# Mutations in a minibinder against a DUF2069 domain-containing protein

The target was a DUF2069 domain-containing protein from a Gammaproteobacteria bacterium.

Target sequence: MQFNRVRFSYWITLTGYFGLVIGIYLWHMWIKKTPAHHMSIMLIFQLGPLMFPLRGLLAGRIYTHAWAMYLAIFYFVLGVWYAGADEDMAFGMYVIASSMLFFAGTLFYTRYASRQATDSAGKPPANHT

Starting binder sequence: DHEEEIVKLLIETVGVAIEIANFPMEFVKNGGKDSDEEEKELMRLIKLFLSKVAELLKKILSQ

The predicted pose of the binder on its target:
């Protein structure tokens, strides 16, 4: 039974995704206290791309998970960039961890959900009766 | 130098991640069918990715 694996991967994906969204927002808003004019730019640049897959990820769309994997790679790079700065290292590690969860969740979701969908579609139509 | 080594390792790690990401995109296009060889290759790439991430993090933390 693959239902549990599909559901598990779905929640892993959302955990990583919202980890990125919430972590980036809180970092700029409350921890770093980014000045207001820079906050709009940073939120748009860093959170903006995450807004595109939101609806598809919540709906469990397989195609959205497949392309969002490349987005996870972008946030992995961002995490490494922050981790290279001594003051931002903890945030960088958080972003790396969240992006890796997102990456893993999308990887396994696309595999398990696609197999489940193919198995259902492969079940024969009963048109010959 | 140290920064150049981190950048080179990051590029390698991203390259592996992109190869891994190509599997789901092709998998979705092909209706979710893989051969055993493709599954073994994916597992190899995942192990390689995790190894490179570990090496990258060690380089970053050694500053």
């Amino acid at each position: 039974m693959q239902f549990n694996r599909v559901r598990f991967s779905y929640w892993i994906t959302l955990t990583g995704y919202f980890g990125l969204v919430i972590g980036i927002y809180l970092w700029h808003m409350w921890i770093k206290k980014t000045p207001a004019h820079h906050m709009s730019i940073m939120l748009i640049f860093q959170l903006g791309p995450l807004m595109f897959p939101l609806r598809g990820l919540l709906a469990g769309r397989i195609y959205t998970h497949a392309w969002a994997m490349y987005l996870a790679i972008f946030y992995f790079v961002l995490g490494v960039w922050y981790a290279g700065a001594d003051e931002d290292m903890a945030f960088g590690m958080y972003v790396i961890a969240s992006s890796m969860l997102f990456f893993a969740g999308t990887l396994f979701y696309t595999r398990y959900a696609s197999r489940q969908a193919t198995d259902s579609a492969g079940k024969p139509p009963a048109n010959h009766t | 130098d140290h920064e150049e080594e981190i950048v080179k390792l990051l590029i390698e790690t991203v390259g592996v991640a992109i190869e891994i990401a190509n599997f789901p995109m092709e998998f979705v296009k092909n209706g979710g069918k893989d051969s055993d060889e493709e599954e073994k290759e994916l597992m190899r790439l995942i192990k390689l990715f995790l190894s490179k991430v570990a090496e990258l993090l060690k380089k970053i933390l050694s500053q």

All structures and binding effects described here came from computation, not experiment.

## I20T/F49Y

The predicted affinity conferred by I20T/F49Y exceeded that of the starting binder, our first reference. In binder helix 1, I20 had packed against target F103 and L107; the smaller threonine kept only L107. In helix 2, tyrosine preserved the aromatic contact of F49 with target F103. Binder A21 and I46 gained target F103 and F108, respectively, although A21 lost a backbone hydrogen bond. Neither mutation could be credited alone, and both were carried forward in the new reference.

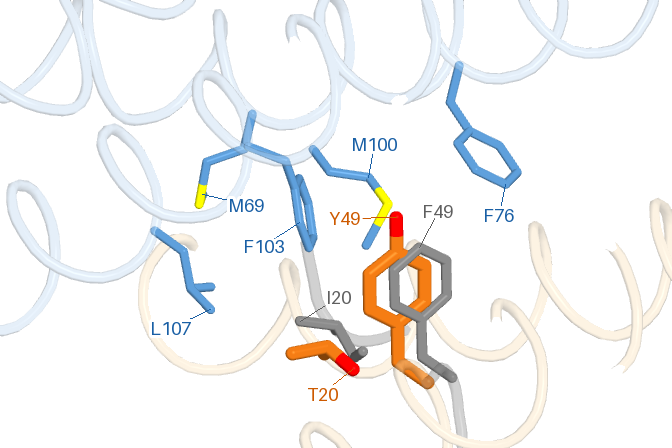
I20T/F49Y near target F103 and L107, with old side chains gray, new ones orange and target residues blue. Only one of the repeated predictions is pictured each time, with dashes for its possible hydrogen bonds; a bond that most other predictions lack is treated as absent in the text.

## A21E/E39R/Y49G

According to the prediction, A21E/E39R/Y49G made the binder far worse at holding the target. No reliable pose emerged, but the old contacts suggested reasons. Glutamate brought charge to where binder A21 had nestled among target M69, Y70 and F103. Arginine put a positive charge where E39 had paired with target R111 and R115, and glycine removed the ring that had met target F103.

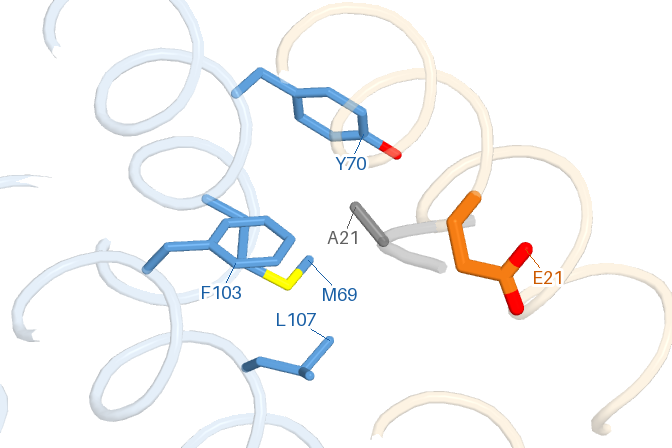
A21E laid onto the earlier design's pose, with target M69, Y70, F103 and L107.

## F27Y/K29Q/L42H/L50M

For F27Y/K29Q/L42H/L50M, the computed result was a loss of binding relative to the reference. Binder Y27 kept the contacts with target S114 and R115, position 29 still had no lasting contact, and M50 settled against target M100, which leucine had only brushed. However, the packing of binder L42 against target R111 dwindled to a glancing touch with histidine. That more polar side chain may have contributed to the loss.

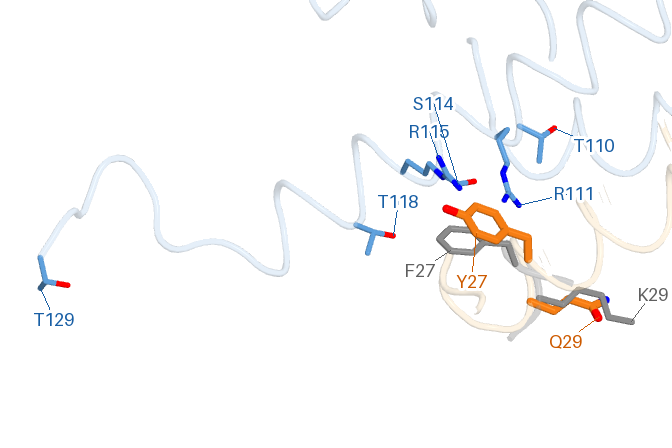
F27Y/K29Q with target residues including R111, S114 and R115.

## L10N

L10N yielded a binder predicted to grip the target less firmly than the reference did. In binder helix 1, L10 had covered target F76, V77 and V80, whereas asparagine reached only V80. An amide is costly to strip of water and finds no side-chain hydrogen-bond partner among these residues, so the patch appeared to need a hydrophobic group.

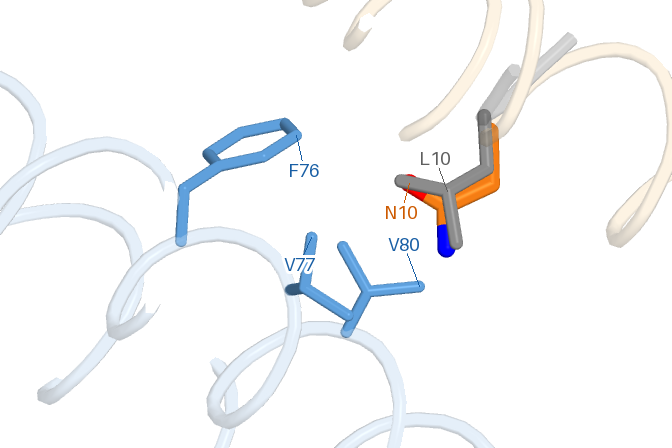
L10N beside target F76, V77 and V80.

## E39D

E39D had essentially no effect on modelled binding. Aspartate, in binder helix 2, kept the salt bridges that glutamate had made with target R111 and R115. These long, flexible arginines could presumably accommodate a shorter acid. The reference retained E39.

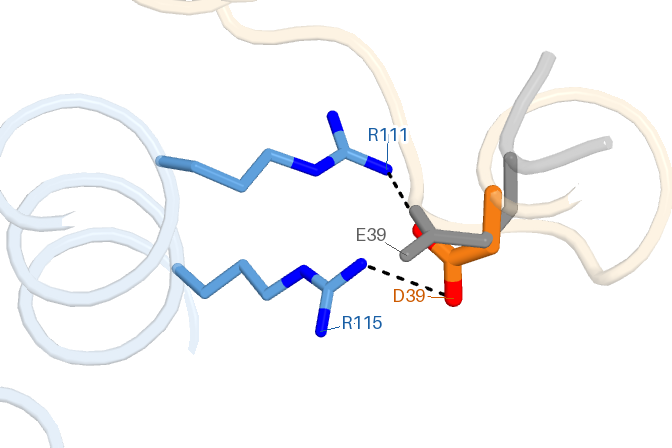
E39D with target R111 and R115.

## A17I/M25Y/V28S/E39D

Against the reference, A17I/M25Y/V28S/E39D was predicted to be much weaker, and its placement on the target was uncertain. Since E39D alone had been neutral, suspicion fell on the helix 1 mutations. Isoleucine might have crowded target I73, where A17 had sat, and a rigid tyrosine might have fitted poorly where flexible M25 had met target A66, W67 and Y70. Serine also offered less hydrophobic surface than V28 had presented to target I62.

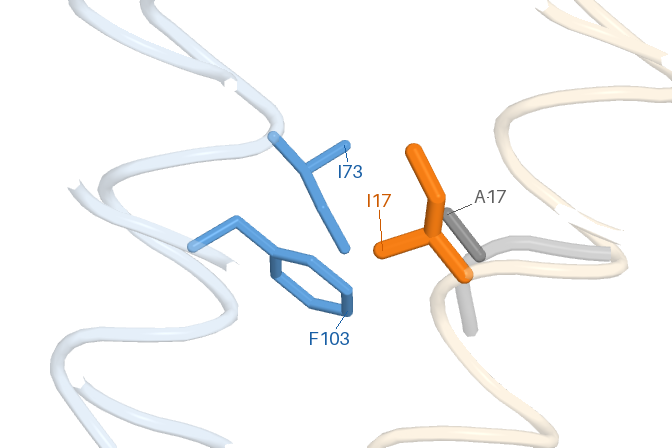
A17I near target I73 and F103.

## L10H/N22D/D34A/Y49H

The affinity computed for L10H/N22D/D34A/Y49H trailed that of the reference by a wide margin, with no dependable pose. The mutations altered the binder's hydrogen-bond partner for target Y70 (N22), a loop acid paired with target R111 and R115 (D34), and the ring against target F103 (Y49). Histidine also brought polarity to the hydrophobic site of L10. Given the L10N result, this was a plausible culprit, though an unproven one.

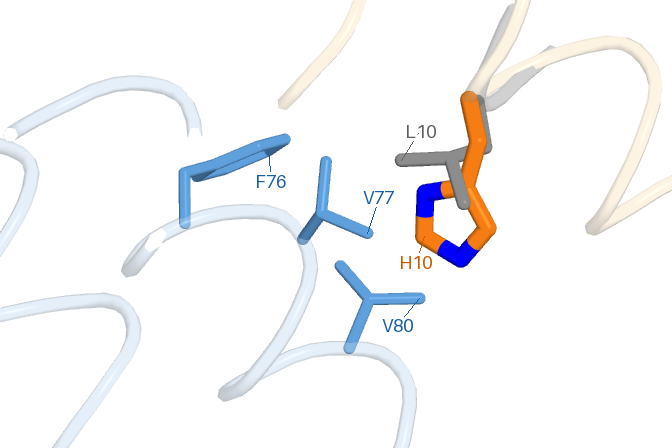
L10H laid onto the earlier design's pose, with target F76, V77 and V80.

## A21P

The prediction was that A21P made the binder much worse at holding the target, and no convincing complex was found. Binder A21 had lain against target M69, Y70 and F103. Proline lacks the backbone NH needed for helical hydrogen bonding, so it probably distorted helix 1 at a point of close approach.

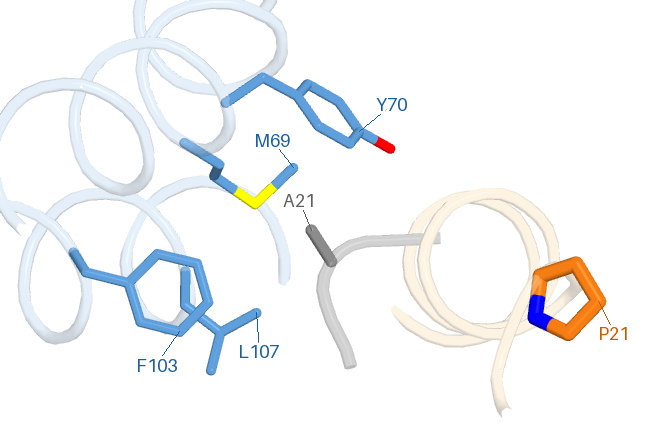
A21P laid onto the earlier design's pose, with target M69, Y70, F103 and L107.

## P24N

With P24N, the result was a predicted gain in binding over the reference. Binder P24 had packed against target M69, L107, T110 and R111. Asparagine preserved the packing with M69, L107 and T110 and accepted a hydrogen bond from R111, while binder A21 recovered its backbone hydrogen bond to target Y70. A small amide seemed well suited to this border between hydrophobic and charged surface, and removing proline may also have relaxed helix 1. This design became the reference.

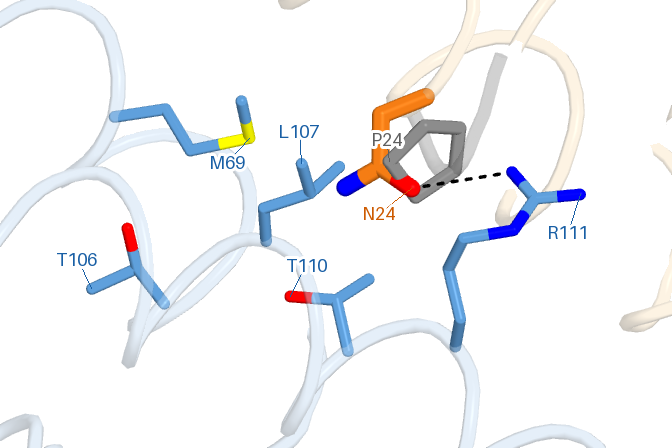
P24N among target M69, T106, L107, T110 and R111.

## V14L/A21F/I46P/I60D

V14L/A21F/I46P/I60D gave a binder expected to grip far less firmly than the reference, and it had no trustworthy pose. Leucine enlarged the side chain facing target I73, and phenylalanine added a ring where alanine had sufficed against target M69 and Y70. Proline threatened binder helix 2 where I46 had met target L107 and F108, while aspartate put charge at the hydrophobic contact with target V80 and M93. Several of these could each have been damaging.

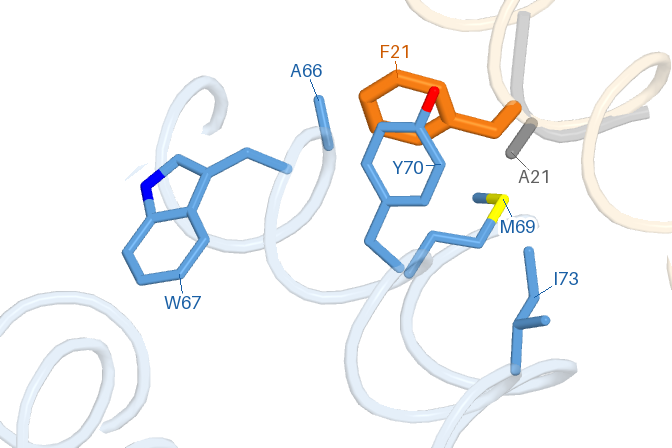
A21F near target A66, W67, M69, Y70 and I73.

## L9R/L10N/N22D

The computed effect of L9R/L10N/N22D on binding was unfavorable. Binder position 9 stayed clear of lasting contact, and D22 kept the hydrogen bonds of N22 to target Y70. N10 again gave up target F76 and V77, retaining only V80, which was the likeliest explanation in view of L10N alone.

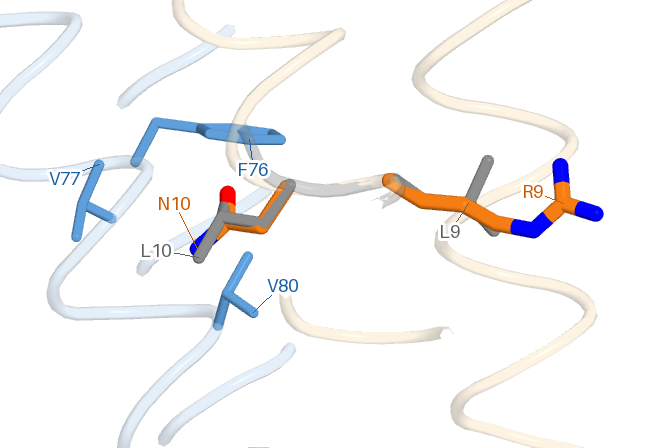
L10N and L9R, shown with target F76, V77 and V80.

## I18R/Y49K/L56A/I60L

Compared with the reference, I18R/Y49K/L56A/I60L was much weaker in the prediction. Binder position 18 remained marginal, but helix 2 lost much of its hold. K49 no longer engaged target F103, A56 fell short of target F76, and L60 lost the contacts of isoleucine with target V80 and M93. Even unmutated binder V53 left target F76 and M100, suggesting that this stretch of helix depended on several hydrophobic contacts together.

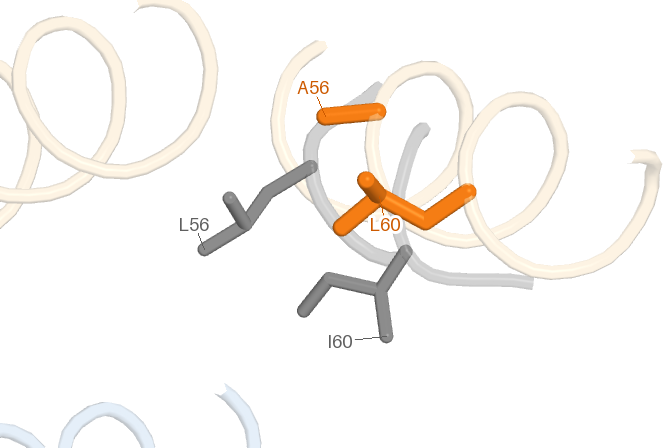
I60L and L56A, with the old binder laid onto the new pose and no target residue near enough to draw.

## T13I/A17L/N24E/L42W

The modelled affinity conferred by T13I/A17L/N24E/L42W fell below that of the reference. Binder I13 kept target F76, L17 kept target I73 and F103, and W42 added target L107 and F108 to its R111 contact. E24 formed a salt bridge with R111 but lost target T110. Elsewhere, binder E39 lost its own bridge to R111, and Y49 and I60 lost packing. The acids may have competed for one arginine, or the added bulk may have shifted the helices.

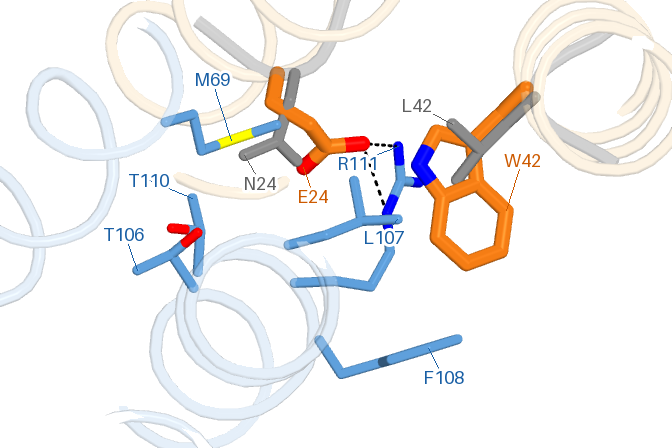
N24E/L42W with target M69, L107, F108, T110 and R111.

## T20I/N22D/Y49H/L57I

According to the prediction, T20I/N22D/Y49H/L57I made the binder better at holding the target. Restored binder I20 packed against target F103 and L107, as threonine had in the reference, and D22 preserved the hydrogen bonds to target Y70. H49 only grazed target M100 and F103, and I57 had a lighter touch than leucine on target M93 and I96. Isoleucine may have suited the hydrophobic site at position 20 better, but the contacts did not explain the gain. All four mutations entered the new reference.

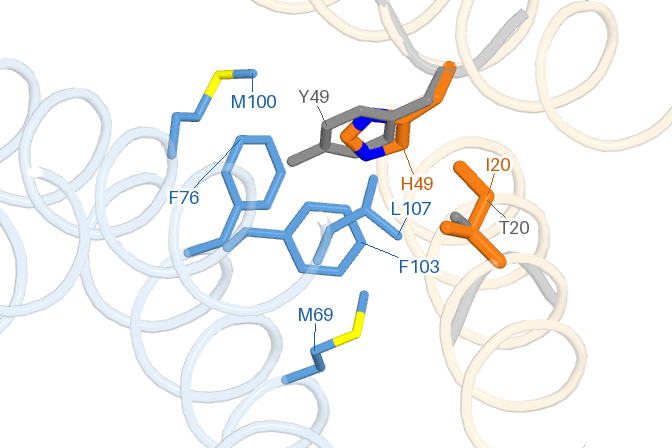
T20I/Y49H near target M100, F103 and L107.

## A21M/N24M

For A21M/N24M, the computed result was a large loss of binding relative to the reference. Both binder methionines packed against the previous partners, including target M69, but the hydrogen bonds from position 21 to target Y70 and from position 24 to target R111 disappeared. Neighboring binder D22 also lost its bonds to Y70. The longer side chains probably held helix 1 too far away for these polar contacts.

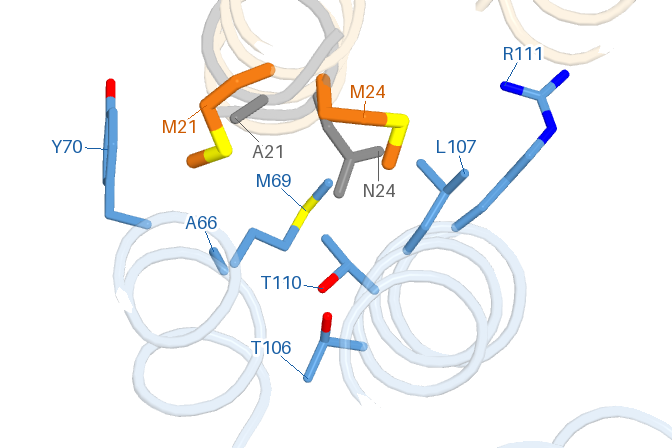
N24M/A21M with target residues including M69, Y70, T110 and R111.

## D1S/E3H/D34A

D1S/E3H/D34A yielded a binder predicted to grip the target more firmly than the reference did. Binder positions 1 and 3 had no persistent target contact before or after. In the loop, alanine gave up the salt bridges of D34 with target R111 and R115 and scarcely reached R111, while distant binder I60 gained target M89. The contacts offered no clear reason for the improvement, but the loop's salt bridges were evidently dispensable here. This design became the reference.

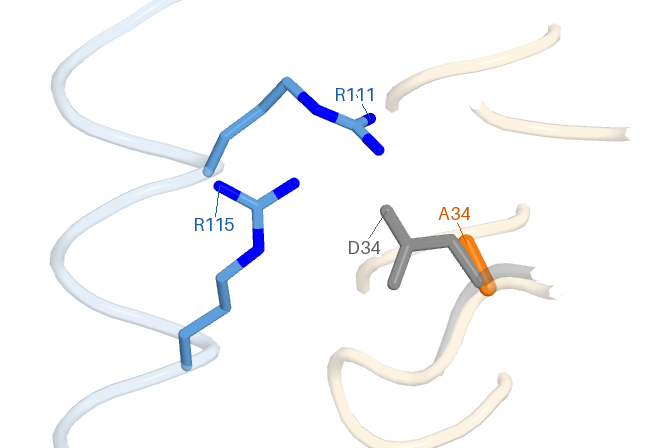
D34A with target R111 and R115.

## I46Y/L61I

I46Y/L61I had no appreciable effect on predicted binding. In binder helix 2, Y46 extended the contact with target L107 to F103 and F108, and I61 packed against target M93 as leucine had. Other contacts came and went: binder N24 gained a hydrogen bond to target T110, while F27 and I60 lost target R115 and M89, respectively. Broader contact at position 46 thus came with no net benefit, and the reference was kept.

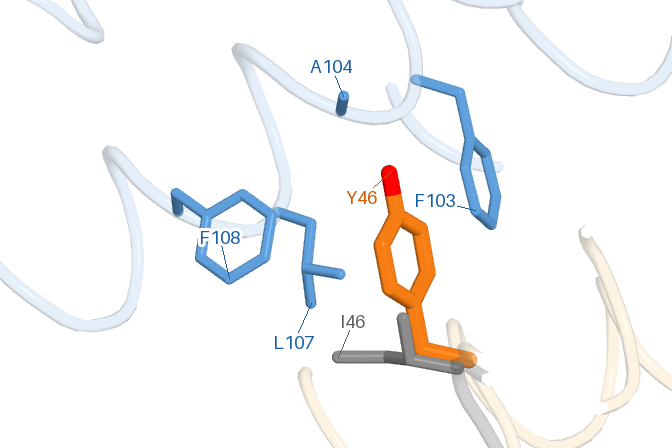
I46Y beside target F103, A104, L107 and F108.

## The final design and what the target wants

The best design carried D1S/E3H/N22D/P24N/D34A/F49H/L57I. It was predicted to bind far better than the starting binder, with a confidently modelled interface.

Final binder sequence: SHHEEIVKLLIETVGVAIEIADFNMEFVKNGGKASDEEEKELMRLIKLHLSKVAELIKKILSQ

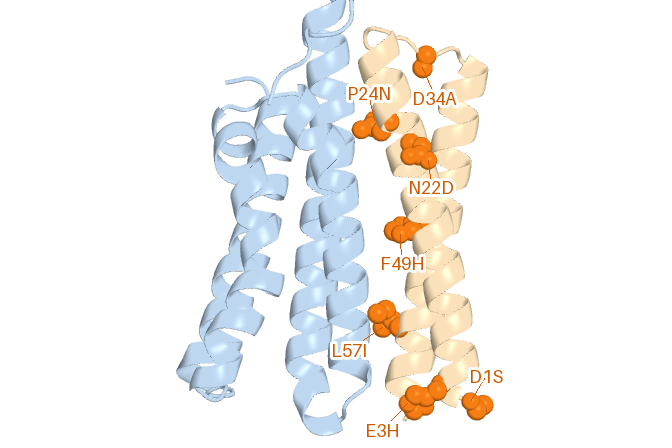
The final complex, with the target pale blue, the binder pale orange and side chains that differ from the start as orange spheres.

The predictions favored hydrophobic side chains along both binder helices. In helix 1, L10 covered target F76, V77 and V80, while V14, A17 and I20 met target I73, F103 and L107. In helix 2, I46, V53, L56 and I60 spanned the surface from target L107 to M93. Position 49 carried a ring near target F103 in every improved design, either tyrosine or histidine.

Near target M69 and Y70, the predictions favored compact residues: alanine at binder position 21, asparagine or aspartate at 22, and asparagine at 24, where it could hydrogen-bond to target R111. Either acid served at binder position 39 opposite target R111 and R115, whereas the acid at 34 could be spared.

The predictions argued against polar residues at binder position 10, proline at 21, and stripping hydrophobic packing from helix 2. Every replacement of A21 appeared in a design with far weaker predicted binding, although only proline was tried alone.